Designing a minibinder against an Escherichia coli antitoxin

A loop tryptophan, flanked in sequence by a phenylalanine and a glutamine, is the landmark of this site. It belongs to the target, the antitoxin of a toxin-antitoxin stability system from Escherichia coli. The binder is a helical protein of 72 residues.

Target sequence: ARDWYRQHHADSNWYENAYGDFREVCGIFGIDLRQRVFRLSNGRFMEEPSIWFSGFCSQGDGACFEGRWHWQPATVRRIRKYAPQEHELHRIADALQAVQKRNFWQLQAEISHRGRYCHPYSMDITVTRNSPTGQAMTADAEAAVSEALRDLAFWLYRQLENEYD

Starting binder: NKEAKEYMKKAKELEKEMLEEIDRFEDEWFENSGITPEERERAVKEMRRKVAAYAKEIDALYEKALAALEAQ

Folding the sequences together gives this model.
Amino acid sequence: ARDWYRQHHADSNWYENAYGDFREVCGIFGIDLRQRVFRLSNGRFMEEPSIWFSGFCSQGDGACFEGRWHWQPATVRRIRKYAPQEHELHRIADALQAVQKRNFWQLQAEISHRGRYCHPYSMDITVTRNSPTGQAMTADAEAAVSEALRDLAFWLYRQLENEYD
Amino acid sequence: NKEAKEYMKKAKELEKEMLEEIDRFEDEWFENSGITPEERERAVKEMRRKVAAYAKEIDALYEKALAALEAQ
Repeated sequence: ARDWYRQHHADSNWYENAYGDFREVCGIFGIDLRQRVFRLSNGRFMEEPSIWFSGFCSQGDGACFEGRWHWQPATVRRIRKYAPQEHELHRIADALQAVQKRNFWQLQAEISHRGRYCHPYSMDITVTRNSPTGQAMTADAEAAVSEALRDLAFWLYRQLENEYD
Repeated sequence: NKEAKEYMKKAKELEKEMLEEIDRFEDEWFENSGITPEERERAVKEMRRKVAAYAKEIDALYEKALAALEAQ
């Protein structure tokens, strides 16, 4: 069923505005979305971002994405300018800035998705601290980063749901 | 330990300097018209590189503070 949705998003443009907004938000937040490479029948290559969703009828429905998160300057200012009414995005940006500050801006995360389930809790999030002297991340870092990134996937789902309606 | 405290003080001063530079960067690159998207993106990457350099130096100062405490 969820594999059908990947097919569906390739055939439909209804979600392109939500995907476009999400790509802009990722750029502001410092998330490099994983690009999936396809070889077309004419031999050329096409790239699509690794964004997945299923909806909009059950508690198991949701959205997820794959990529890499890193510190990005001006996230808090940029997101408020880009989306002044999106208070959830502002909260997420503030949370990520705070945890980066406590970890000397050395945090990064790998975000992966495996299986057929498309939900923020189906994402595997691995947080690391790139410290040249081997310092460990603060005790709160893994949870704070993971929660913020899953909340971003919940935000994406709401945008897709709104576009679908 | 006085030596460790001096290293920590230097690290805090460097962190303050870095935060002030980030603030100036945000004002310069996100309030000004006439900057192309490409120019802004290059500036963002350069600021990330500068912050990584600050973080490395701050880490090194913290390591020196710890070494000073262990020598006590």

The landmark is the target's Trp105, which joins Trp71, Pro73 and Phe104 in offering nonpolar surface to the binder's first two helices. Nearby, a target helix presents the positively charged Arg77, Arg78 and Lys81. All structures and effects of edits here are inferred from a prediction model, not measured. Each mutant is made from, and compared with, the working design, meaning the best so far. Edits are always to the binder.

Mutant 1. Glu15→Asp + Ile22→Ala + Val44→Ile is expected to be a weaker binder than the start. Binder Glu15 and Ile22, on the first helix, originally lie against the target's Trp105 and Trp71, while Val44, on the second, meets Pro73. The mutant has no reliable placement, so its contacts are unknown. Shortening side chains that cover tryptophans may sacrifice packing, although the added bulk at 44 could also contribute.

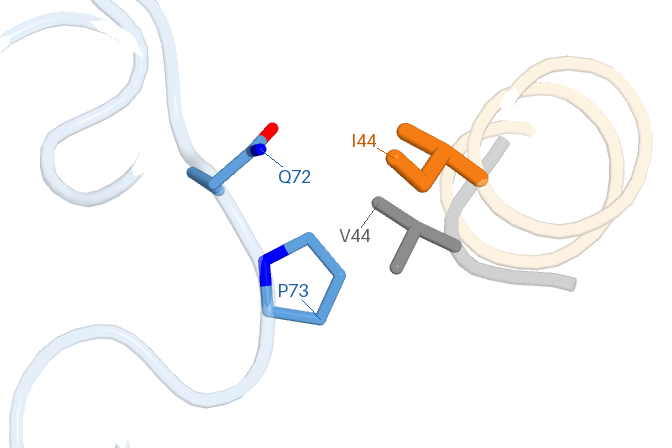
Val44→Ile near target Gln72 and Pro73, with the old side chain gray, the new one orange and target residues blue. Dashes in these pictures mark polar contacts in a single prediction; some don't hold up in repeat predictions, and the text doesn't count them.

Mutant 2. For Leu19→Arg + Glu26→Lys + Val51→Ala, the predicted effect is strongly negative. In the working design, Leu19 rests on target Trp105 and Val51 on both tryptophans. Binder Glu26 forms a salt bridge with Arg77 and a hydrogen bond to the Ala74 backbone. The model cannot settle on a new pose, plausibly because the edits both erode nonpolar packing and turn an attraction to Arg77 into repulsion.

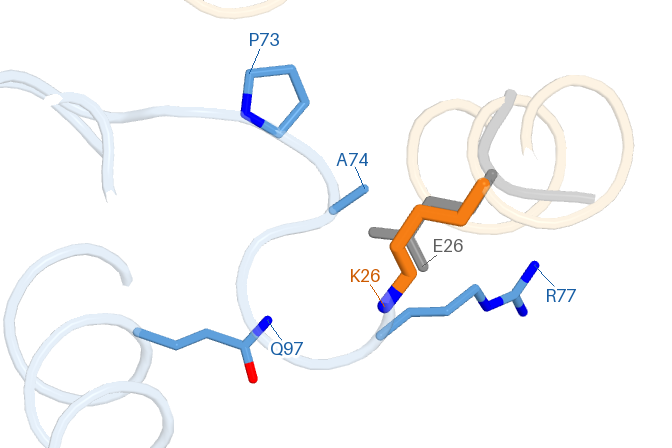
Glu26→Lys, laid onto the earlier pose, with target Pro73, Ala74, Arg77 and Gln97.

Mutant 3. Glu26→Ile + Asp27→Asn + Ile58→Glu ranks worse. Binder Glu26 and Asp27 both pair with the target's Arg77, and neither replacement carries a charge. On the second helix, a carboxylate replaces the isoleucine that sits against target Phe104. Either kind of change could explain why the docking becomes uncertain.

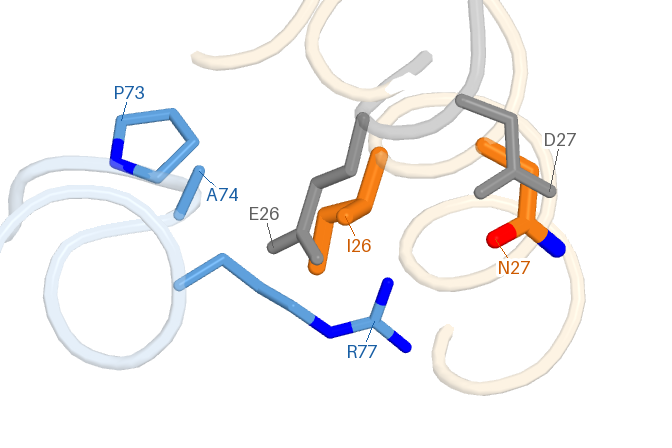
Glu26→Ile and Asp27→Asn beside target Pro73, Ala74 and Arg77.

Mutant 4. Met18→His + Phe25→Arg + Asp59→Leu scores below the working design. Binder Met18 and Phe25 cover the target's Trp105 and Pro73, and both become more polar. Asp59 hydrogen-bonds to target Gln106, Ser131 and Gln135, which a leucine side chain cannot do. With no trustworthy pose and several edits at once, the loss cannot be assigned to any one.

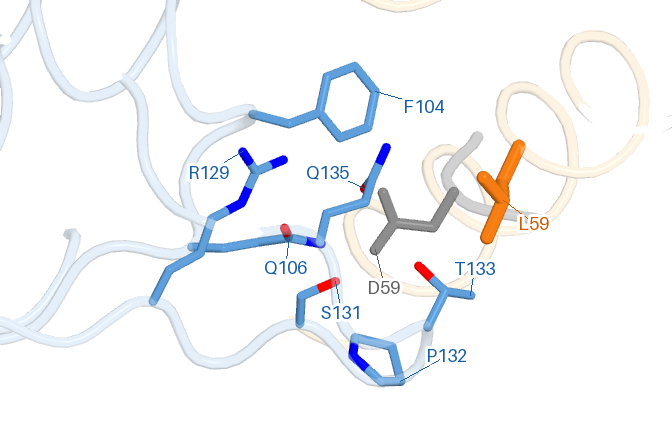
Asp59→Leu among target residues including Gln106, Ser131 and Gln135.

Mutant 5. The combination Glu26→Arg + Val51→Asp + Tyr62→Val is computed to be unfavorable, and its position on the target is unresolved. Arginine puts a positive charge where Glu26 meets target Arg77. Aspartate puts a negative one where Val51 meets the tryptophans, and burying an unpaired charge is usually costly. Binder Tyr62 only grazes Gln135, making it a less obvious suspect.

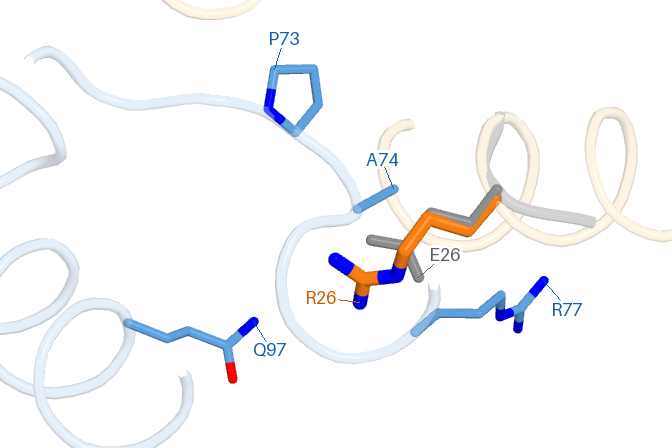
Glu26→Arg, laid onto the earlier pose, with target Pro73, Ala74, Arg77 and Gln97.

Mutant 6. Val44→Glu + Arg48→Val is expected to be a weaker binder. These residues sit one turn apart on the second helix, where Val44 touches target Pro73 and Arg48 lies along His70, Trp71 and Pro73. No dependable pose emerges. Valine probably lacks the reach of arginine's long chain, and glutamate is a poor chemical match for a proline ring.

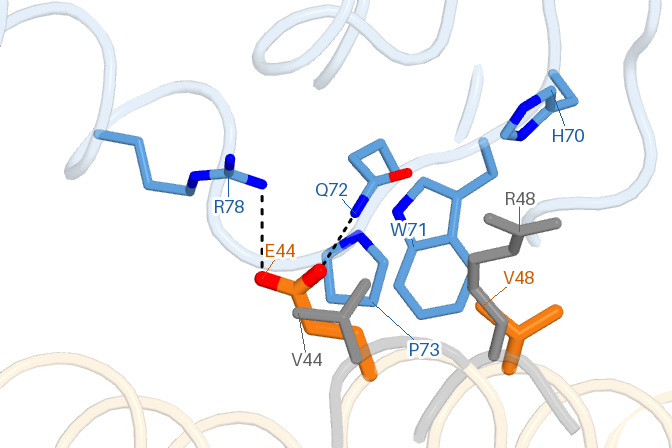
Val44→Glu and Arg48→Val with the target stretch from His70 to Pro73, and Arg78.

Mutant 7. Glu26→Lys + Phe30→Glu + Glu63→Met ranks far worse. Besides reversing the charge facing target Arg77, it removes the binder ring that lies on Ala74 and Arg78 and alters the residue touching Thr133. A glutamate at 30 might seem suited to nearby arginines, but it does not rescue this combination, which the model cannot place with confidence.

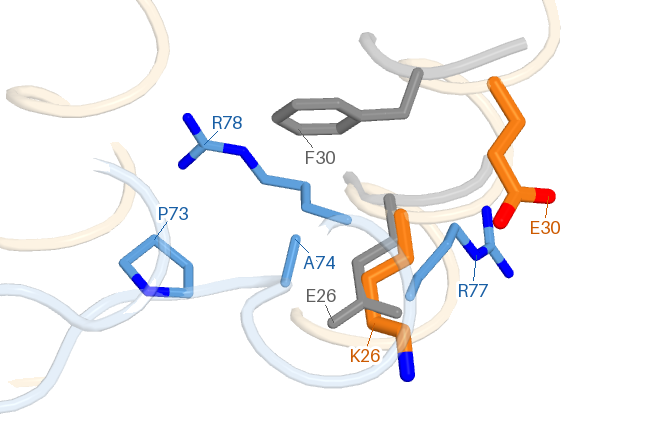
Glu26→Lys and Phe30→Glu, laid onto the earlier pose, with target Pro73, Ala74, Arg77 and Arg78.

Mutant 8. Val51→Tyr has a negative predicted effect. Because the edit stands alone, the loss belongs to this position, where valine contacts the target's Trp71 and Trp105. The mutant's pose is uncertain, but a long, rigid ring with a polar tip may simply not fit that space.

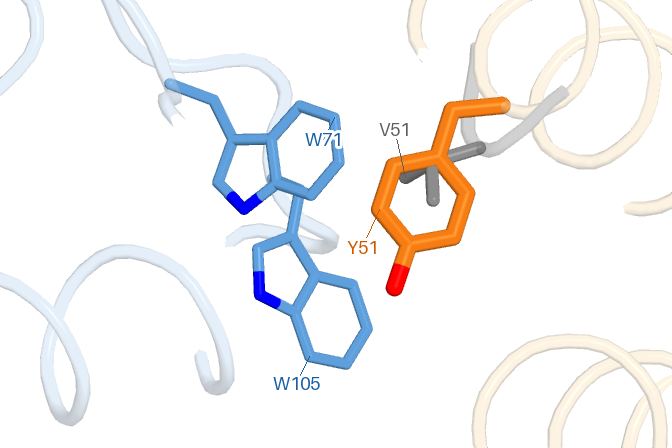
Val51→Tyr with target Trp71 and Trp105.

Mutant 9. Glu26→Lys + Phe30→Tyr scores far below the working design, which is still the starting sequence. Tyrosine preserves the ring that meets target Ala74 and Arg78, yet no convincing pose appears. Every mutant containing Lys26 has fallen sharply, suggesting that the lost pairing with Arg77 matters, although the added hydroxyl could share responsibility here.

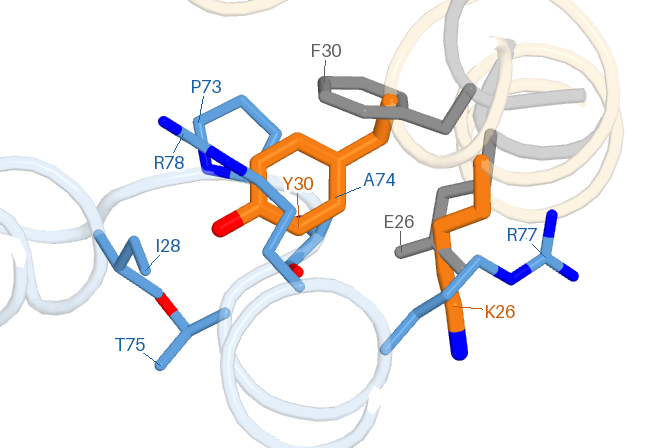
Glu26→Lys and Phe30→Tyr, laid onto the earlier pose, with target residues including Ala74, Arg77 and Arg78.

Mutant 10. Val51→Ile is expected to be a much stronger binder and becomes the working design. Isoleucine keeps valine's contacts with target Trp71 and Trp105 and also reaches Phe104. The surrounding interface adjusts: binder Leu19 picks up Lys101, Phe25 picks up Trp71 and Glu26 picks up Pro73. Meanwhile Met18 leaves Trp105, Ile22 leaves Trp71 and Glu26 stops packing against Arg77. One extra carbon appears to fill an aromatic hollow that tyrosine may overfill.

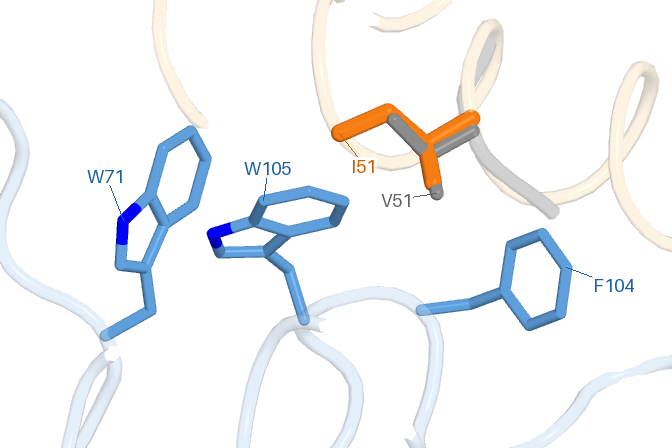
Val51→Ile with target Trp71, Phe104 and Trp105, the old binder laid onto the new pose.

Mutant 11. Asp27→Gln + Asp59→Leu ranks better, and both edits are carried forward. Gln27 gives up the salt bridge to target Arg77 and only brushes it, but binder Asp23 takes over the pairing. Asp59 hardly reaches Gln135 in the Ile51 design, whereas leucine packs against it. Leu59 also appears in mutant 4, where it has different companions and replaces an aspartate still making hydrogen bonds. An edit's value can depend on its context.

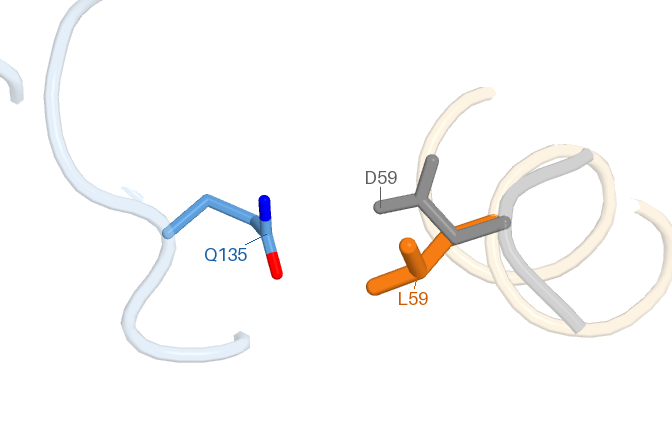
Asp59→Leu beside target Gln135.

Mutant 12. Met18→His + Glu26→Ser + Gln27→Tyr is computed to be highly unfavorable. Binder Met18 now lies on target Phe104, and Glu26 packs on Pro73 and Ala74 while bonding to the Ala74 backbone. Serine is probably too short to do the same, and histidine is more polar than methionine. Tyrosine adds bulk near Arg77. The pose becomes too doubtful to separate these possibilities.

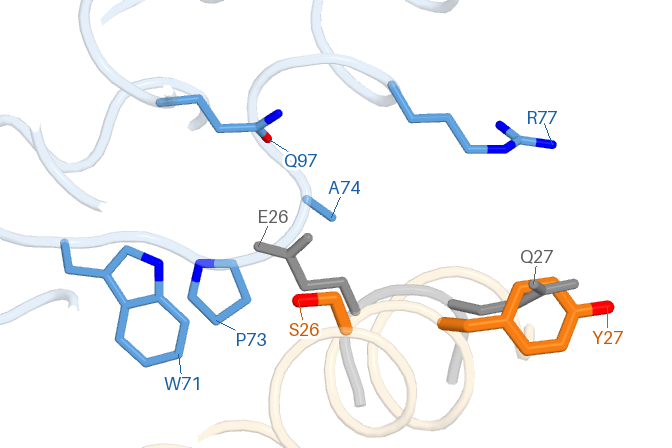
Glu26→Ser and Gln27→Tyr with target residues including Pro73, Ala74 and Arg77.

Mutant 13. For Trp29→Ile + Ser33→Tyr + Arg40→His, the predicted effect is positive, and all three enter the working design. Ile29 still packs on target Pro73, though it loses tryptophan's hydrogen bond to that backbone. His40, on the second helix, hydrogen-bonds to Gln72, whereas arginine has no lasting contact. Neither residue at loop position 33 steadily touches the target. Elsewhere, Arg77 gains a salt bridge from binder Glu26 and a hydrogen bond from Gln27. These new polar contacts may outweigh the lost one.

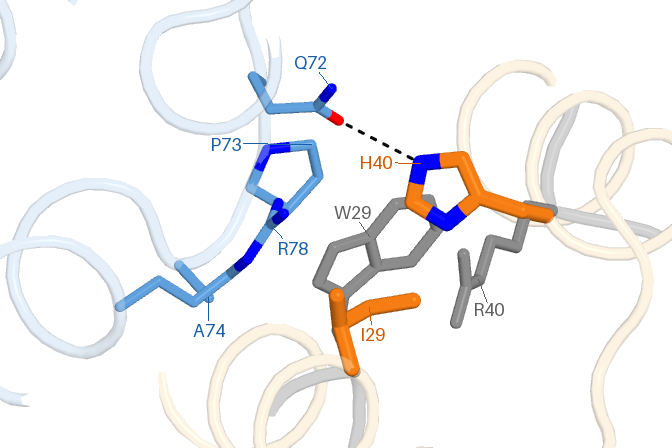
Trp29→Ile and Arg40→His with target Gln72, Pro73, Ala74 and Arg78.

Mutant 14. Glu3→Leu scores about level with the working design and is not kept. Position 3 lies near the start of the first helix and makes no steady target contact with either side chain, which fits the lack of effect.

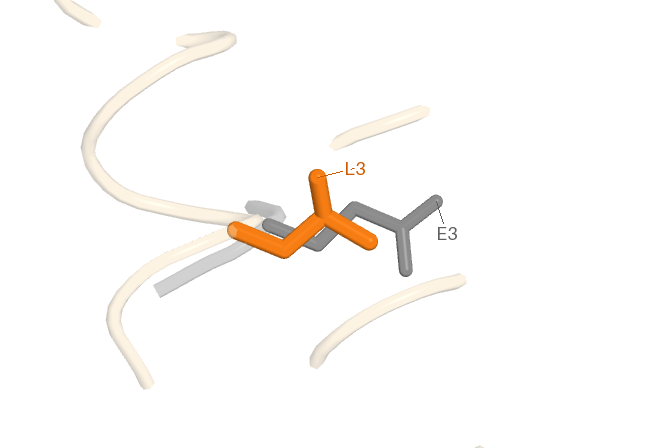
Glu3→Leu, with no target residue close enough to be drawn.

Mutant 15. With Phe25→Tyr, the design is expected to be a much weaker binder. Both rings pack on the target's Trp71 and Pro73, so the contacts do not explain the drop. One possibility is that the hydroxyl enters a tight, nonpolar space without a hydrogen-bond partner.

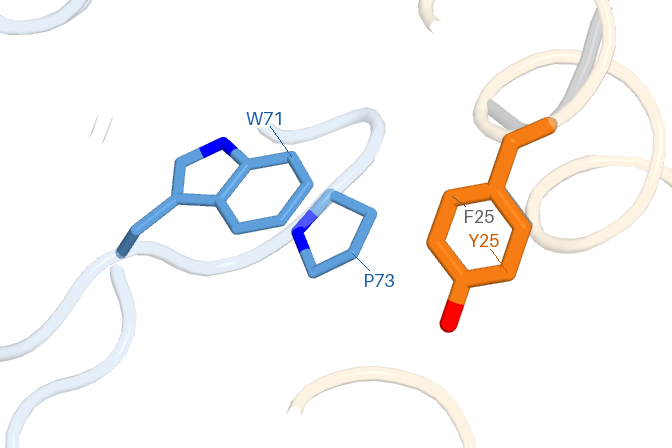
Phe25→Tyr against target Trp71 and Pro73.

Mutant 16. Glu26→Tyr + Phe30→His + His40→Arg ranks far worse. The working design uses Glu26 to engage target Pro73, Ala74 and Arg77, Phe30 to cover Arg77, Arg78 and Lys81, and His40 to bond to Gln72. The mutant docks differently: Tyr26 hydrogen-bonds to the target's Glu24, Arg40 forms a salt bridge with it, and His30 has no stable contact. These new bonds apparently do not compensate for the original arrangement.

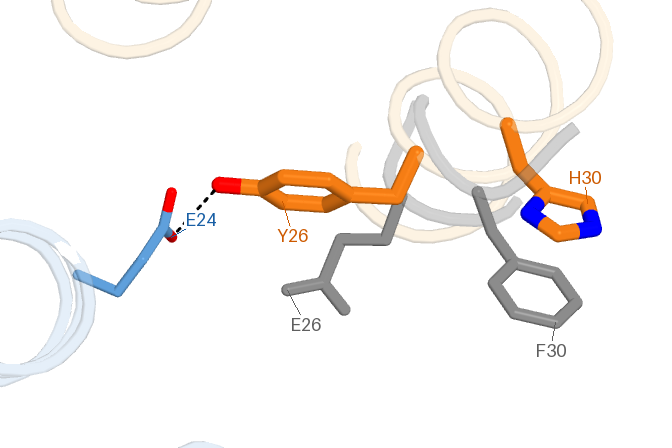
Glu26→Tyr and Phe30→His with target Glu24, the old binder laid onto the new pose.

Mutant 17. The predicted effect of His40→Ala is strongly negative. Alanine cannot hydrogen-bond to target Gln72, and binder Val44 also loses its contact with Trp71. This single edit shows that the predictions depend on His40 in this design, perhaps because it steadies the second helix against the target loop.

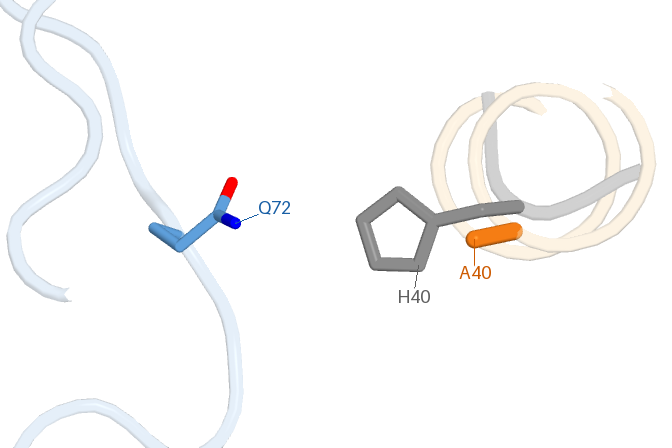
His40→Ala beside target Gln72.

The best design overall is mutant 13, which ranks far better than the start and has a confidently predicted interface. It carries Asp27→Gln + Trp29→Ile + Ser33→Tyr + Arg40→His + Val51→Ile + Asp59→Leu.

Final binder: NKEAKEYMKKAKELEKEMLEEIDRFEQEIFENYGITPEEHERAVKEMRRKIAAYAKEILALYEKALAALEAQ

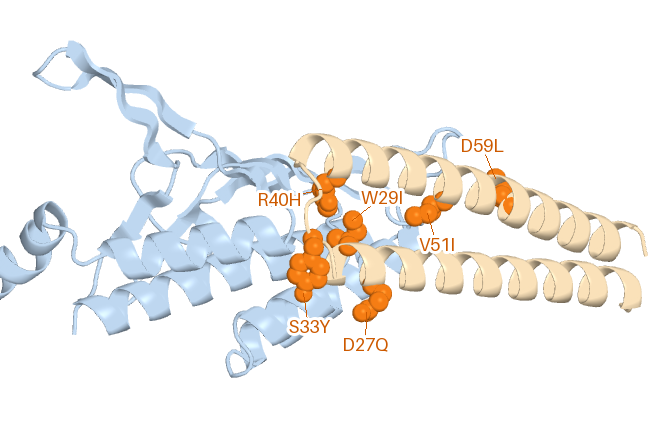
The final complex, with the target pale blue, the binder pale orange and side chains that differ from the start as orange spheres.

The predictions favor a closely fitted nonpolar face over the target's Trp71, Pro73, Phe104 and Trp105. Single edits give the clearest guidance: isoleucine at binder position 51, rather than valine or tyrosine, and phenylalanine at 25, without an added hydroxyl. Binder Met18, Leu19, Ile22, Ile29, Val44, Met47, Ile58 and the long chain of Arg48 complete this face, with Leu59 against target Gln135.

Around that core, the predictions favor histidine at binder position 40 to hydrogen-bond with target Gln72. Target Arg77 is met by the binder's acidic Asp23 and Glu26 and neutral Gln27, while Phe30 lies along Arg77, Arg78 and Lys81. Every mutant replacing Glu26 or Phe30 ranks worse, though neither is ever edited alone. The changes to avoid, on these predictions, are a positive charge at 26, charged or shortened side chains in the nonpolar face, tyrosine at 25 or 51, and trimming away His40.